The target was the sulfur carrier subunit of molybdopterin synthase from Corynebacterium. Its site combined strand residues Phe24, Phe70, Asp89 and Leu91, a helical patch around Glu29, Arg59 and Ile63, and the C-terminal tail from Phe94 to Gly97.

Target sequence: MTEPSTTTGHTAPTATRTATLTFFASAAEAAGQPRTDVVVHDGDTYRDVLRRSAEGNDRLARIVDGSAVFAAGELVRDLDRPATVDQIDVLPPFAGG

Starting antibody Fv: VH: QVQLVQSGAEVKKPGSSVKVSCKASGYTSTYYAINWVRQAPGQGLEYLGIIAVYYGYTNYNEKFKGRVTITADKSTSTAYMELSSLRSEDTAVYYCARTSLFYEEIPRLGEVWGQGTMVTVSS VL: DVVMTQSPLSLPVTLGQPASISCRSSQSLVDLLDKNQLYWFQQRPGQSPRRLIYQASNRDSGVPDRFSGSGSGTDFTLKISRVEAEDVGVYYCMQGVRAPKTFGQGTKLEIK

Backbone model:
Amino acid sequence: MTEPSTTTGHTAPTATRTATLTFFASAAEAAGQPRTDVVVHDGDTYRDVLRRSAEGNDRLARIVDGSAVFAAGELVRDLDRPATVDQIDVLPPFAGG
Amino acid sequence: QVQLVQSGAEVKKPGSSVKVSCKASGYTSTYYAINWVRQAPGQGLEYLGIIAVYYGYTNYNEKFKGRVTITADKSTSTAYMELSSLRSEDTAVYYCARTSLFYEEIPRLGEVWGQGTMVTVSS
Amino acid sequence: DVVMTQSPLSLPVTLGQPASISCRSSQSLVDLLDKNQLYWFQQRPGQSPRRLIYQASNRDSGVPDRFSGSGSGTDFTLKISRVEAEDVGVYYCMQGVRAPKTFGQGTKLEIK
């Protein structure tokens, strides 16, 4: 029997998945940078990842809450689905700046 | 330098539709938006809506929602505005204008406007 | 919609003299980042609009330093320190804080 499991998860380090968030316009200004990496836990939704990206930053949290979200270039219509894509773009409302 | 070149003037009958094009030329970032603004003869400026070209993502002035459709073809760097159910009060010059989606790009790219497209609606 | 009110609507000015245009909004233009989302555009006769000032007080690239913007909240001013012949045209303020973006009525600047 090959040893698939002793290298895959028996004592494996905590698996760290990351998503790269690209913020546009006022979201980037509120974040202080155009991109950030966010830890993604198993079972996280896009909403969970977005909320984590704005922890401790009330201005960013409010902007993100009103933003359109794209996963690998495609609009996320339901933020409560699992976050399976690691490239997430955040586009704030046009009229709000 | 980026330029926006719009399609030519149009004369339309009431109840018909018009589709105006706006082609970006020069080198550009892929992350920009095209705004549509109109100006009736002798009047001020009125905002119609916007499209984020890369994403095809739009927002419309509610006054025109239902009559205006904004689209883009990113392979040709061209945005389109279609206005349906035309009325005589839709007679105007229609402008497209570019907005960068980066908060740091405003000073470098500046806002760029197309030359305008006259649309005349008459019986 | 946010209502933008300009005054004066007609502004005859002697060449070389200063000009001042007022813009008032029906609600605050301060956004969540404490930026005044107020913009000034110039439209010369027969031309497309051109942005002069963004976020109340910042000049766009290539805009002469005789143009300046000021104000905050609901009360904003565009000033031209010395009017030149090329400044003839209509000036618009615009708000970018709430959808839809809305413009003032325009101020026609003429050399008398």

All structures and effects on binding were computed, not measured. Numbering is sequential along each chain; binder residues are marked VH or VL, and unmarked residues belong to the target. Each trial modified the best design so far, termed the parent sequence.

The first trial, VL Asp34Thr/Lys35Gln, replaced CDR-L1 residues that formed salt bridges with Arg59 and Glu29, respectively. Predicted binding worsened sharply, and the variant could not be placed reliably. Lost charge pairing may have contributed, but the two effects were not separable.

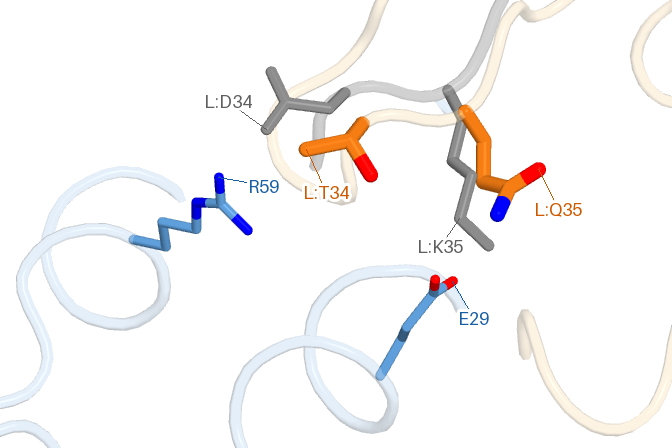
VL Asp34Thr/Lys35Gln is overlaid on the parent pose near Glu29 and Arg59, with old side chains gray, new ones orange and target residues blue. In every panel, a dashed line is a polar contact in that particular model; the text counts only contacts that most of the models share.

VH Ala33Ile enlarged a CDR-H1 residue that grazed Phe94. The modelled complex was much less stable and had no dependable pose, suggesting insufficient room for a branched side chain.

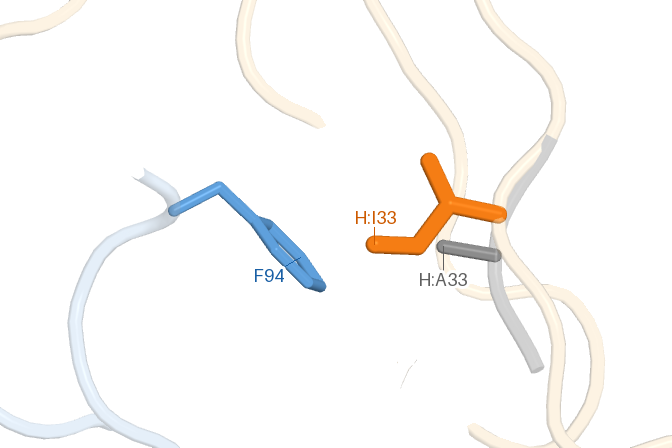
VH Ala33Ile is shown beside Phe94.

VH Phe102Asp altered a CDR-H3 residue resting against Phe24. It was predicted to reduce affinity greatly. No binding mode was well defined, probably because a carboxylate could not replace aromatic packing.

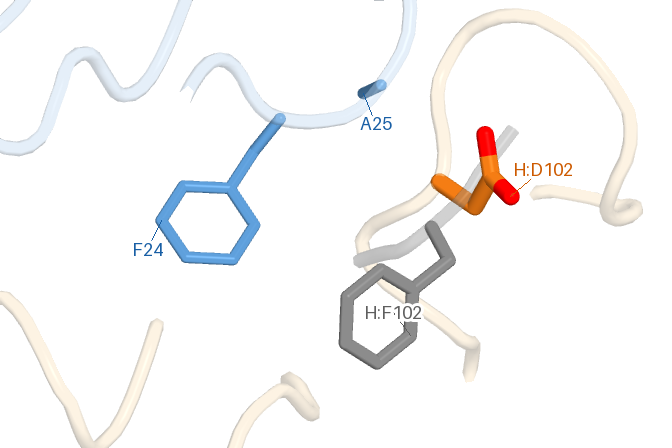
VH Phe102Asp is overlaid on the parent pose near Phe24 and Ala25.

VH Tyr55Lys replaced a CDR-H2 tyrosine that contacted Phe24 and Phe70 and hydrogen-bonded to Asp89. In the model, the variant engaged the target far less strongly than the parent sequence, and its placement was uncertain. A positive charge near Asp89 apparently could not compensate for the ring.

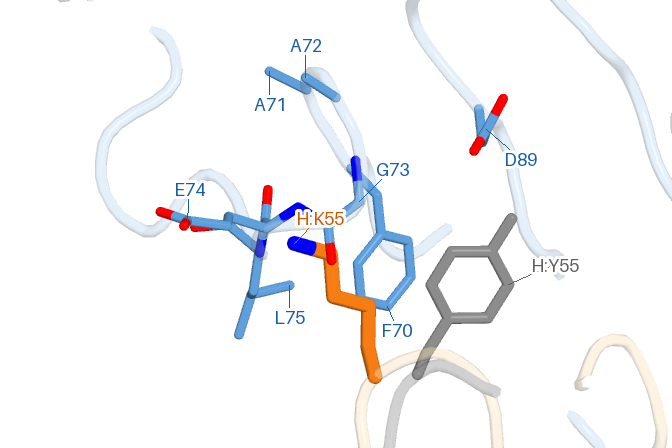
VH Tyr55Lys is overlaid on the parent pose near Phe70 and Asp89.

VH Tyr31Phe removed the hydroxyl from a CDR-H1 residue lying against Phe24. The variant was predicted to perform worse than the parent sequence. The binder shifted, leaving the phenylalanine without a persistent contact, so the hydroxyl may have helped orient the loop.

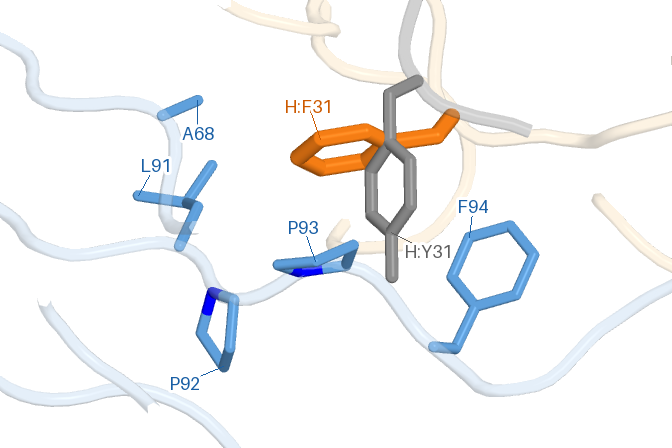
VH Tyr31Phe is shown near Leu91 and Phe94, with the parent overlaid on the new pose.

VH Glu111Arg/VL Asp34Gly changed a CDR-H3 residue with no sustained target contact and the salt-bridge partner of Arg59. Predicted binding improved, and both mutations were carried forward. Neither new residue held a target contact, although VH Tyr55 gained packing against Gly73. The Arg59 bridge thus appeared dispensable in this combination, but neither mutation could be credited alone.

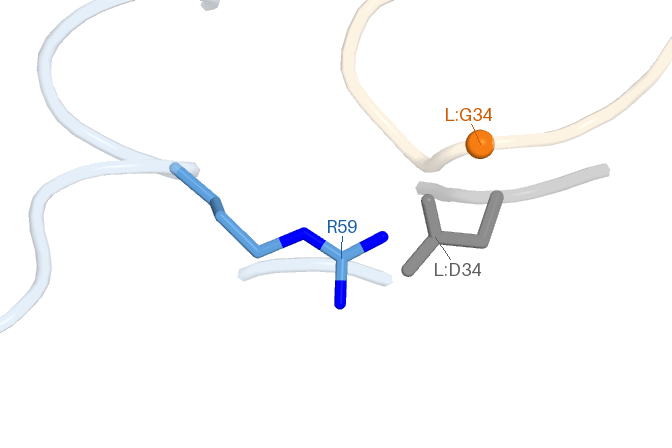
VL Asp34Gly is shown beside Arg59.

VL Leu33Lys altered a CDR-L1 leucine nestled among Ser26, Glu29, Ala30, Arg59 and Ile63. Following this mutation, the modelled complex was far less stable. Lysine retained only Glu29, the binder moved, and contacts with Arg62, Gly73 and Leu75 were lost, although VH Tyr57 reached Leu91. This partly nonpolar niche probably accommodated charge poorly.

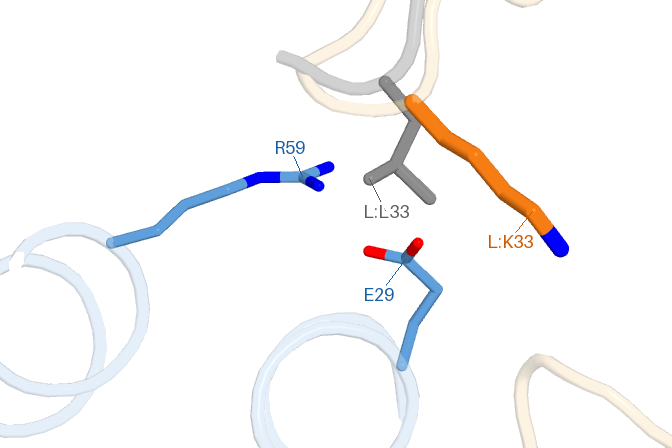
VL Leu33Lys is shown near Glu29 and Arg59, with the parent overlaid on the new pose.

VL Tyr39Leu/Val97Pro replaced a CDR-L1 tyrosine hydrogen-bonded to the Gly97 backbone and a CDR-L3 valine with no regular target partner. The pair was predicted to roughly preserve affinity and was not retained. Leucine lost the bond, while proline lightly touched Ala95 and Gly96. The effects may have been small or offsetting.

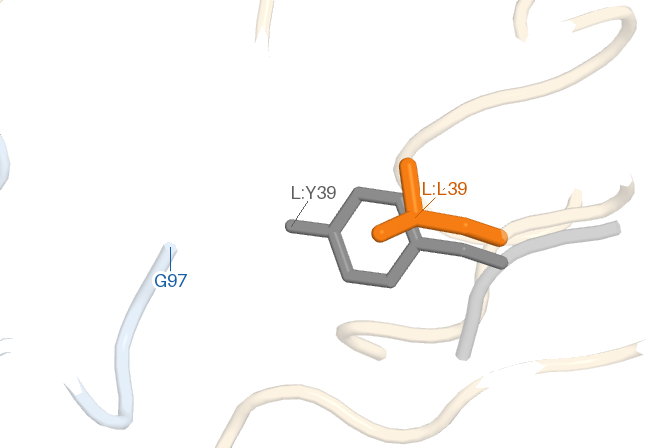
VL Tyr39Leu is shown beside Gly97.

VH Tyr57Trp/Tyr103His changed a CDR-H2 ring touching Ala68, Phe70, Leu75 and Phe94, and a CDR-H3 ring touching Ala28 and Glu29. The variant engaged the target less strongly in the model. Tryptophan exchanged Leu75 for Leu91, histidine kept only Glu29, and VH Tyr55 lost Gly73. Either mutation could have impaired the fit.

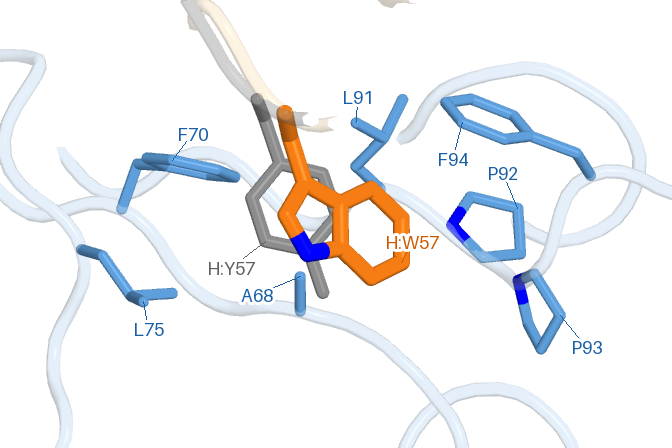
VH Tyr57Trp is shown among Ala68, Phe70, Leu75, Leu91 and Phe94.

VH Tyr57Glu changed the same CDR-H2 ring alone. Its predicted performance fell below that of the parent sequence. Glutamate contacted Phe70, Leu91 and Phe94 but not Ala68 or Leu75; VH Tyr55 also lost Gly73, and VL Leu32 lost Ile63. An acid probably suited this hydrophobic surface less well.

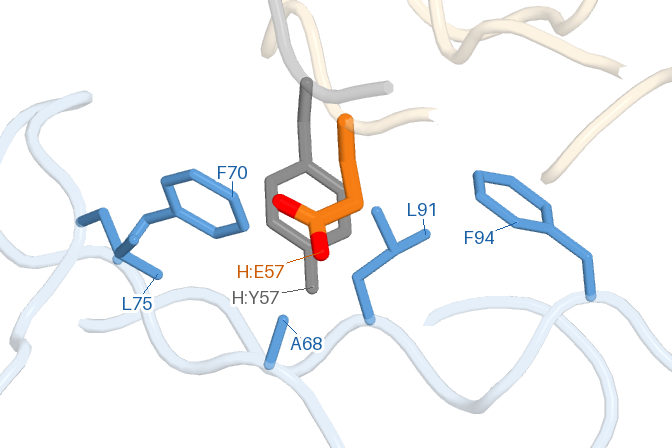
VH Tyr57Glu is shown among Ala68, Phe70, Leu75, Leu91 and Phe94.

VL Gln37Ser shortened a CDR-L1 residue in marginal contact with Gly96. Predicted binding held about level, and the parent sequence was kept. Serine made no lasting contact, suggesting that the original one contributed little.

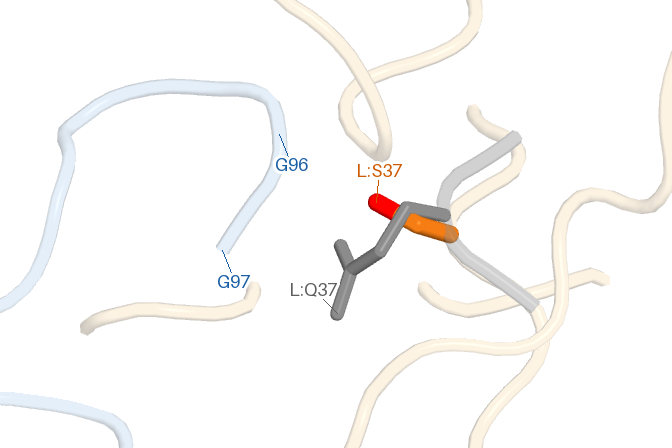
VL Gln37Ser is shown near Gly96 and Gly97.

VL Lys35Val replaced the lysine paired with Glu29. The resulting complex was computed to be less stable. Valine did not engage the target, and VH Tyr103 lost Ala28. The salt bridge therefore seemed useful, which may partly explain the first trial.

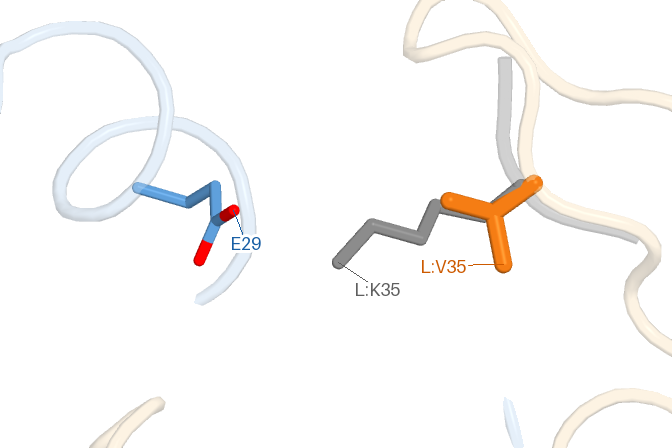
VL Lys35Val is shown beside Glu29.

VL Leu33Tyr put an aromatic ring in place of the leucine that lay against Ala30, Ile63 and their helical neighbors. It was predicted to reduce affinity substantially. The binder was displaced, with the tyrosine against Arg81 and hydrogen-bonded to the Arg77 and Asp78 backbones. The original niche was probably too small for it.

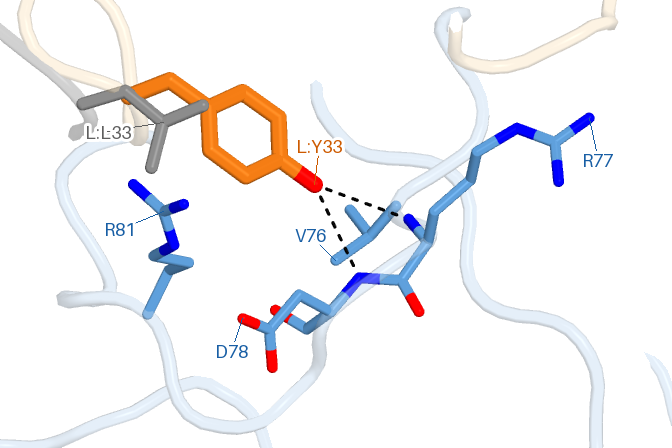
VL Leu33Tyr is shown near Arg77, Asp78 and Arg81, with the parent overlaid on the new pose.

VL Ala99Ile enlarged a CDR-L3 residue that had no consistent target contact. The modelled variant bound far less strongly than the parent sequence. In an altered pose, isoleucine met Ala72 and Gln87, with a backbone hydrogen bond to the latter, while contacts with Arg62, Gly73 and Leu75 disappeared. The added bulk may have been incompatible with the earlier orientation.

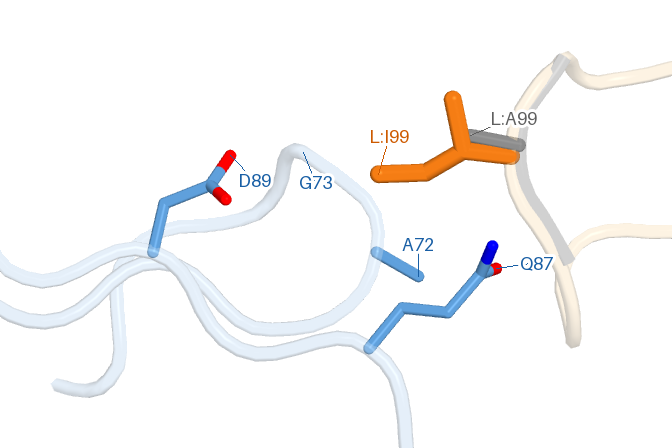
VL Ala99Ile is shown near Ala72 and Gln87, with the parent overlaid on the new pose.

VH Thr30Arg changed a CDR-H1 residue that likewise lacked a stable contact. The variant was predicted to outperform the parent sequence and replaced it. Arginine also formed no persistent interaction with the target, so contacts did not explain the gain.

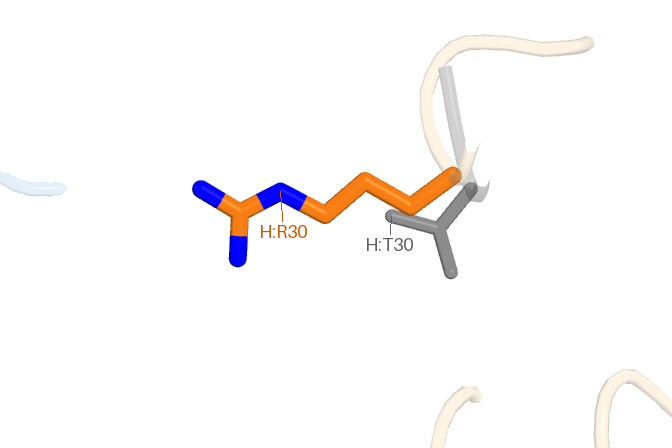
VH Thr30Arg is shown with no target residue close enough to draw.

VL Leu32Glu replaced a CDR-L1 leucine lying against Arg62. Predicted binding improved, and the mutation was kept. Glutamate packed against Ile63, VH Phe102 gained Pro34, and VL Arg51 and VL Met94 reached Gly97, whereas VH Tyr103 lost Ala25 and Glu29. An acid may have suited the nearby target arginines, but no salt bridge appeared, and the benefit could have come from repacking elsewhere.

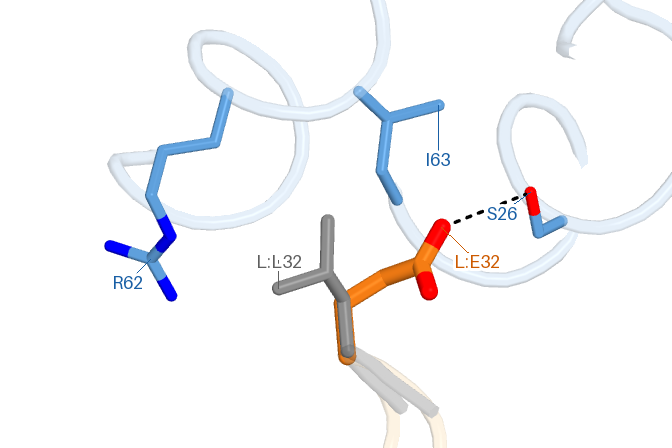
VL Leu32Glu is shown near Ser26, Arg62 and Ile63.

VH Tyr55Gln replaced the ring that contacted Phe24, Phe70 and Gly73 and hydrogen-bonded to Asp89. The modelled complex became much less stable, with no reliable pose. As with lysine, a flexible polar side chain apparently could not stand in for tyrosine.

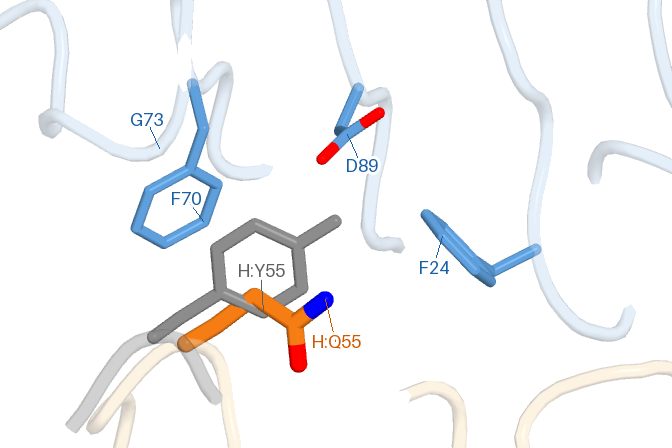
VH Tyr55Gln is overlaid on the parent pose near Phe24, Phe70, Gly73 and Asp89.

The best design carried VH Thr30Arg/Glu111Arg and VL Leu32Glu/Asp34Gly. Its interface was modelled with confidence, and its predicted binding was far better than that of the starting Fv.

Final sequence: VH: QVQLVQSGAEVKKPGSSVKVSCKASGYTSRYYAINWVRQAPGQGLEYLGIIAVYYGYTNYNEKFKGRVTITADKSTSTAYMELSSLRSEDTAVYYCARTSLFYEEIPRLGRVWGQGTMVTVSS VL: DVVMTQSPLSLPVTLGQPASISCRSSQSLVDELGKNQLYWFQQRPGQSPRRLIYQASNRDSGVPDRFSGSGSGTDFTLKISRVEAEDVGVYYCMQGVRAPKTFGQGTKLEIK

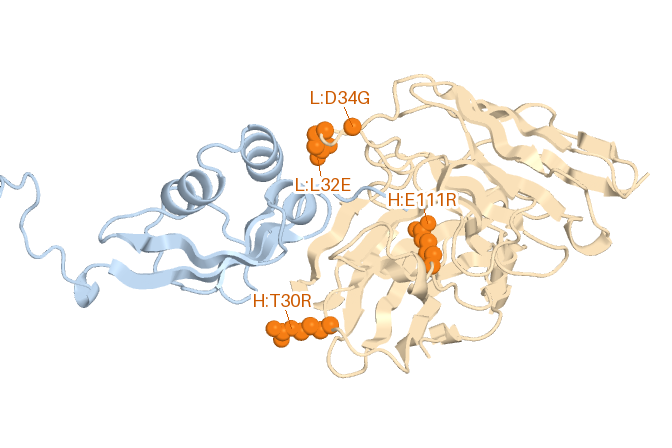
The final complex is shown with the target pale blue, the binder pale orange and side chains that differ from the start as orange spheres.

Overall, the predictions favored aromatic residues against the hydrophobic surface formed by Phe24, Phe70 and Phe94: tyrosine at VH 31, 55 and 57, and phenylalanine at VH 102. At the helical patch, they favored a medium-sized aliphatic side chain, leucine, at VL 33 and a lysine at VL 35 to pair with Glu29. Backbone hydrogen bonds from CDR-H3 to Ala25 and VL contacts with the terminal glycines completed the modelled interface.

The predicted gains arose around this core, from glutamate at VL 32, arginine at VH 30, and glycine at VL 34 together with arginine at VH 111. The predictions disfavored charged or flexible polar replacements for the core rings, lysine or tyrosine at VL 33, loss of the Glu29 salt bridge, and branched bulk in place of the alanines at VH 33 and VL 99.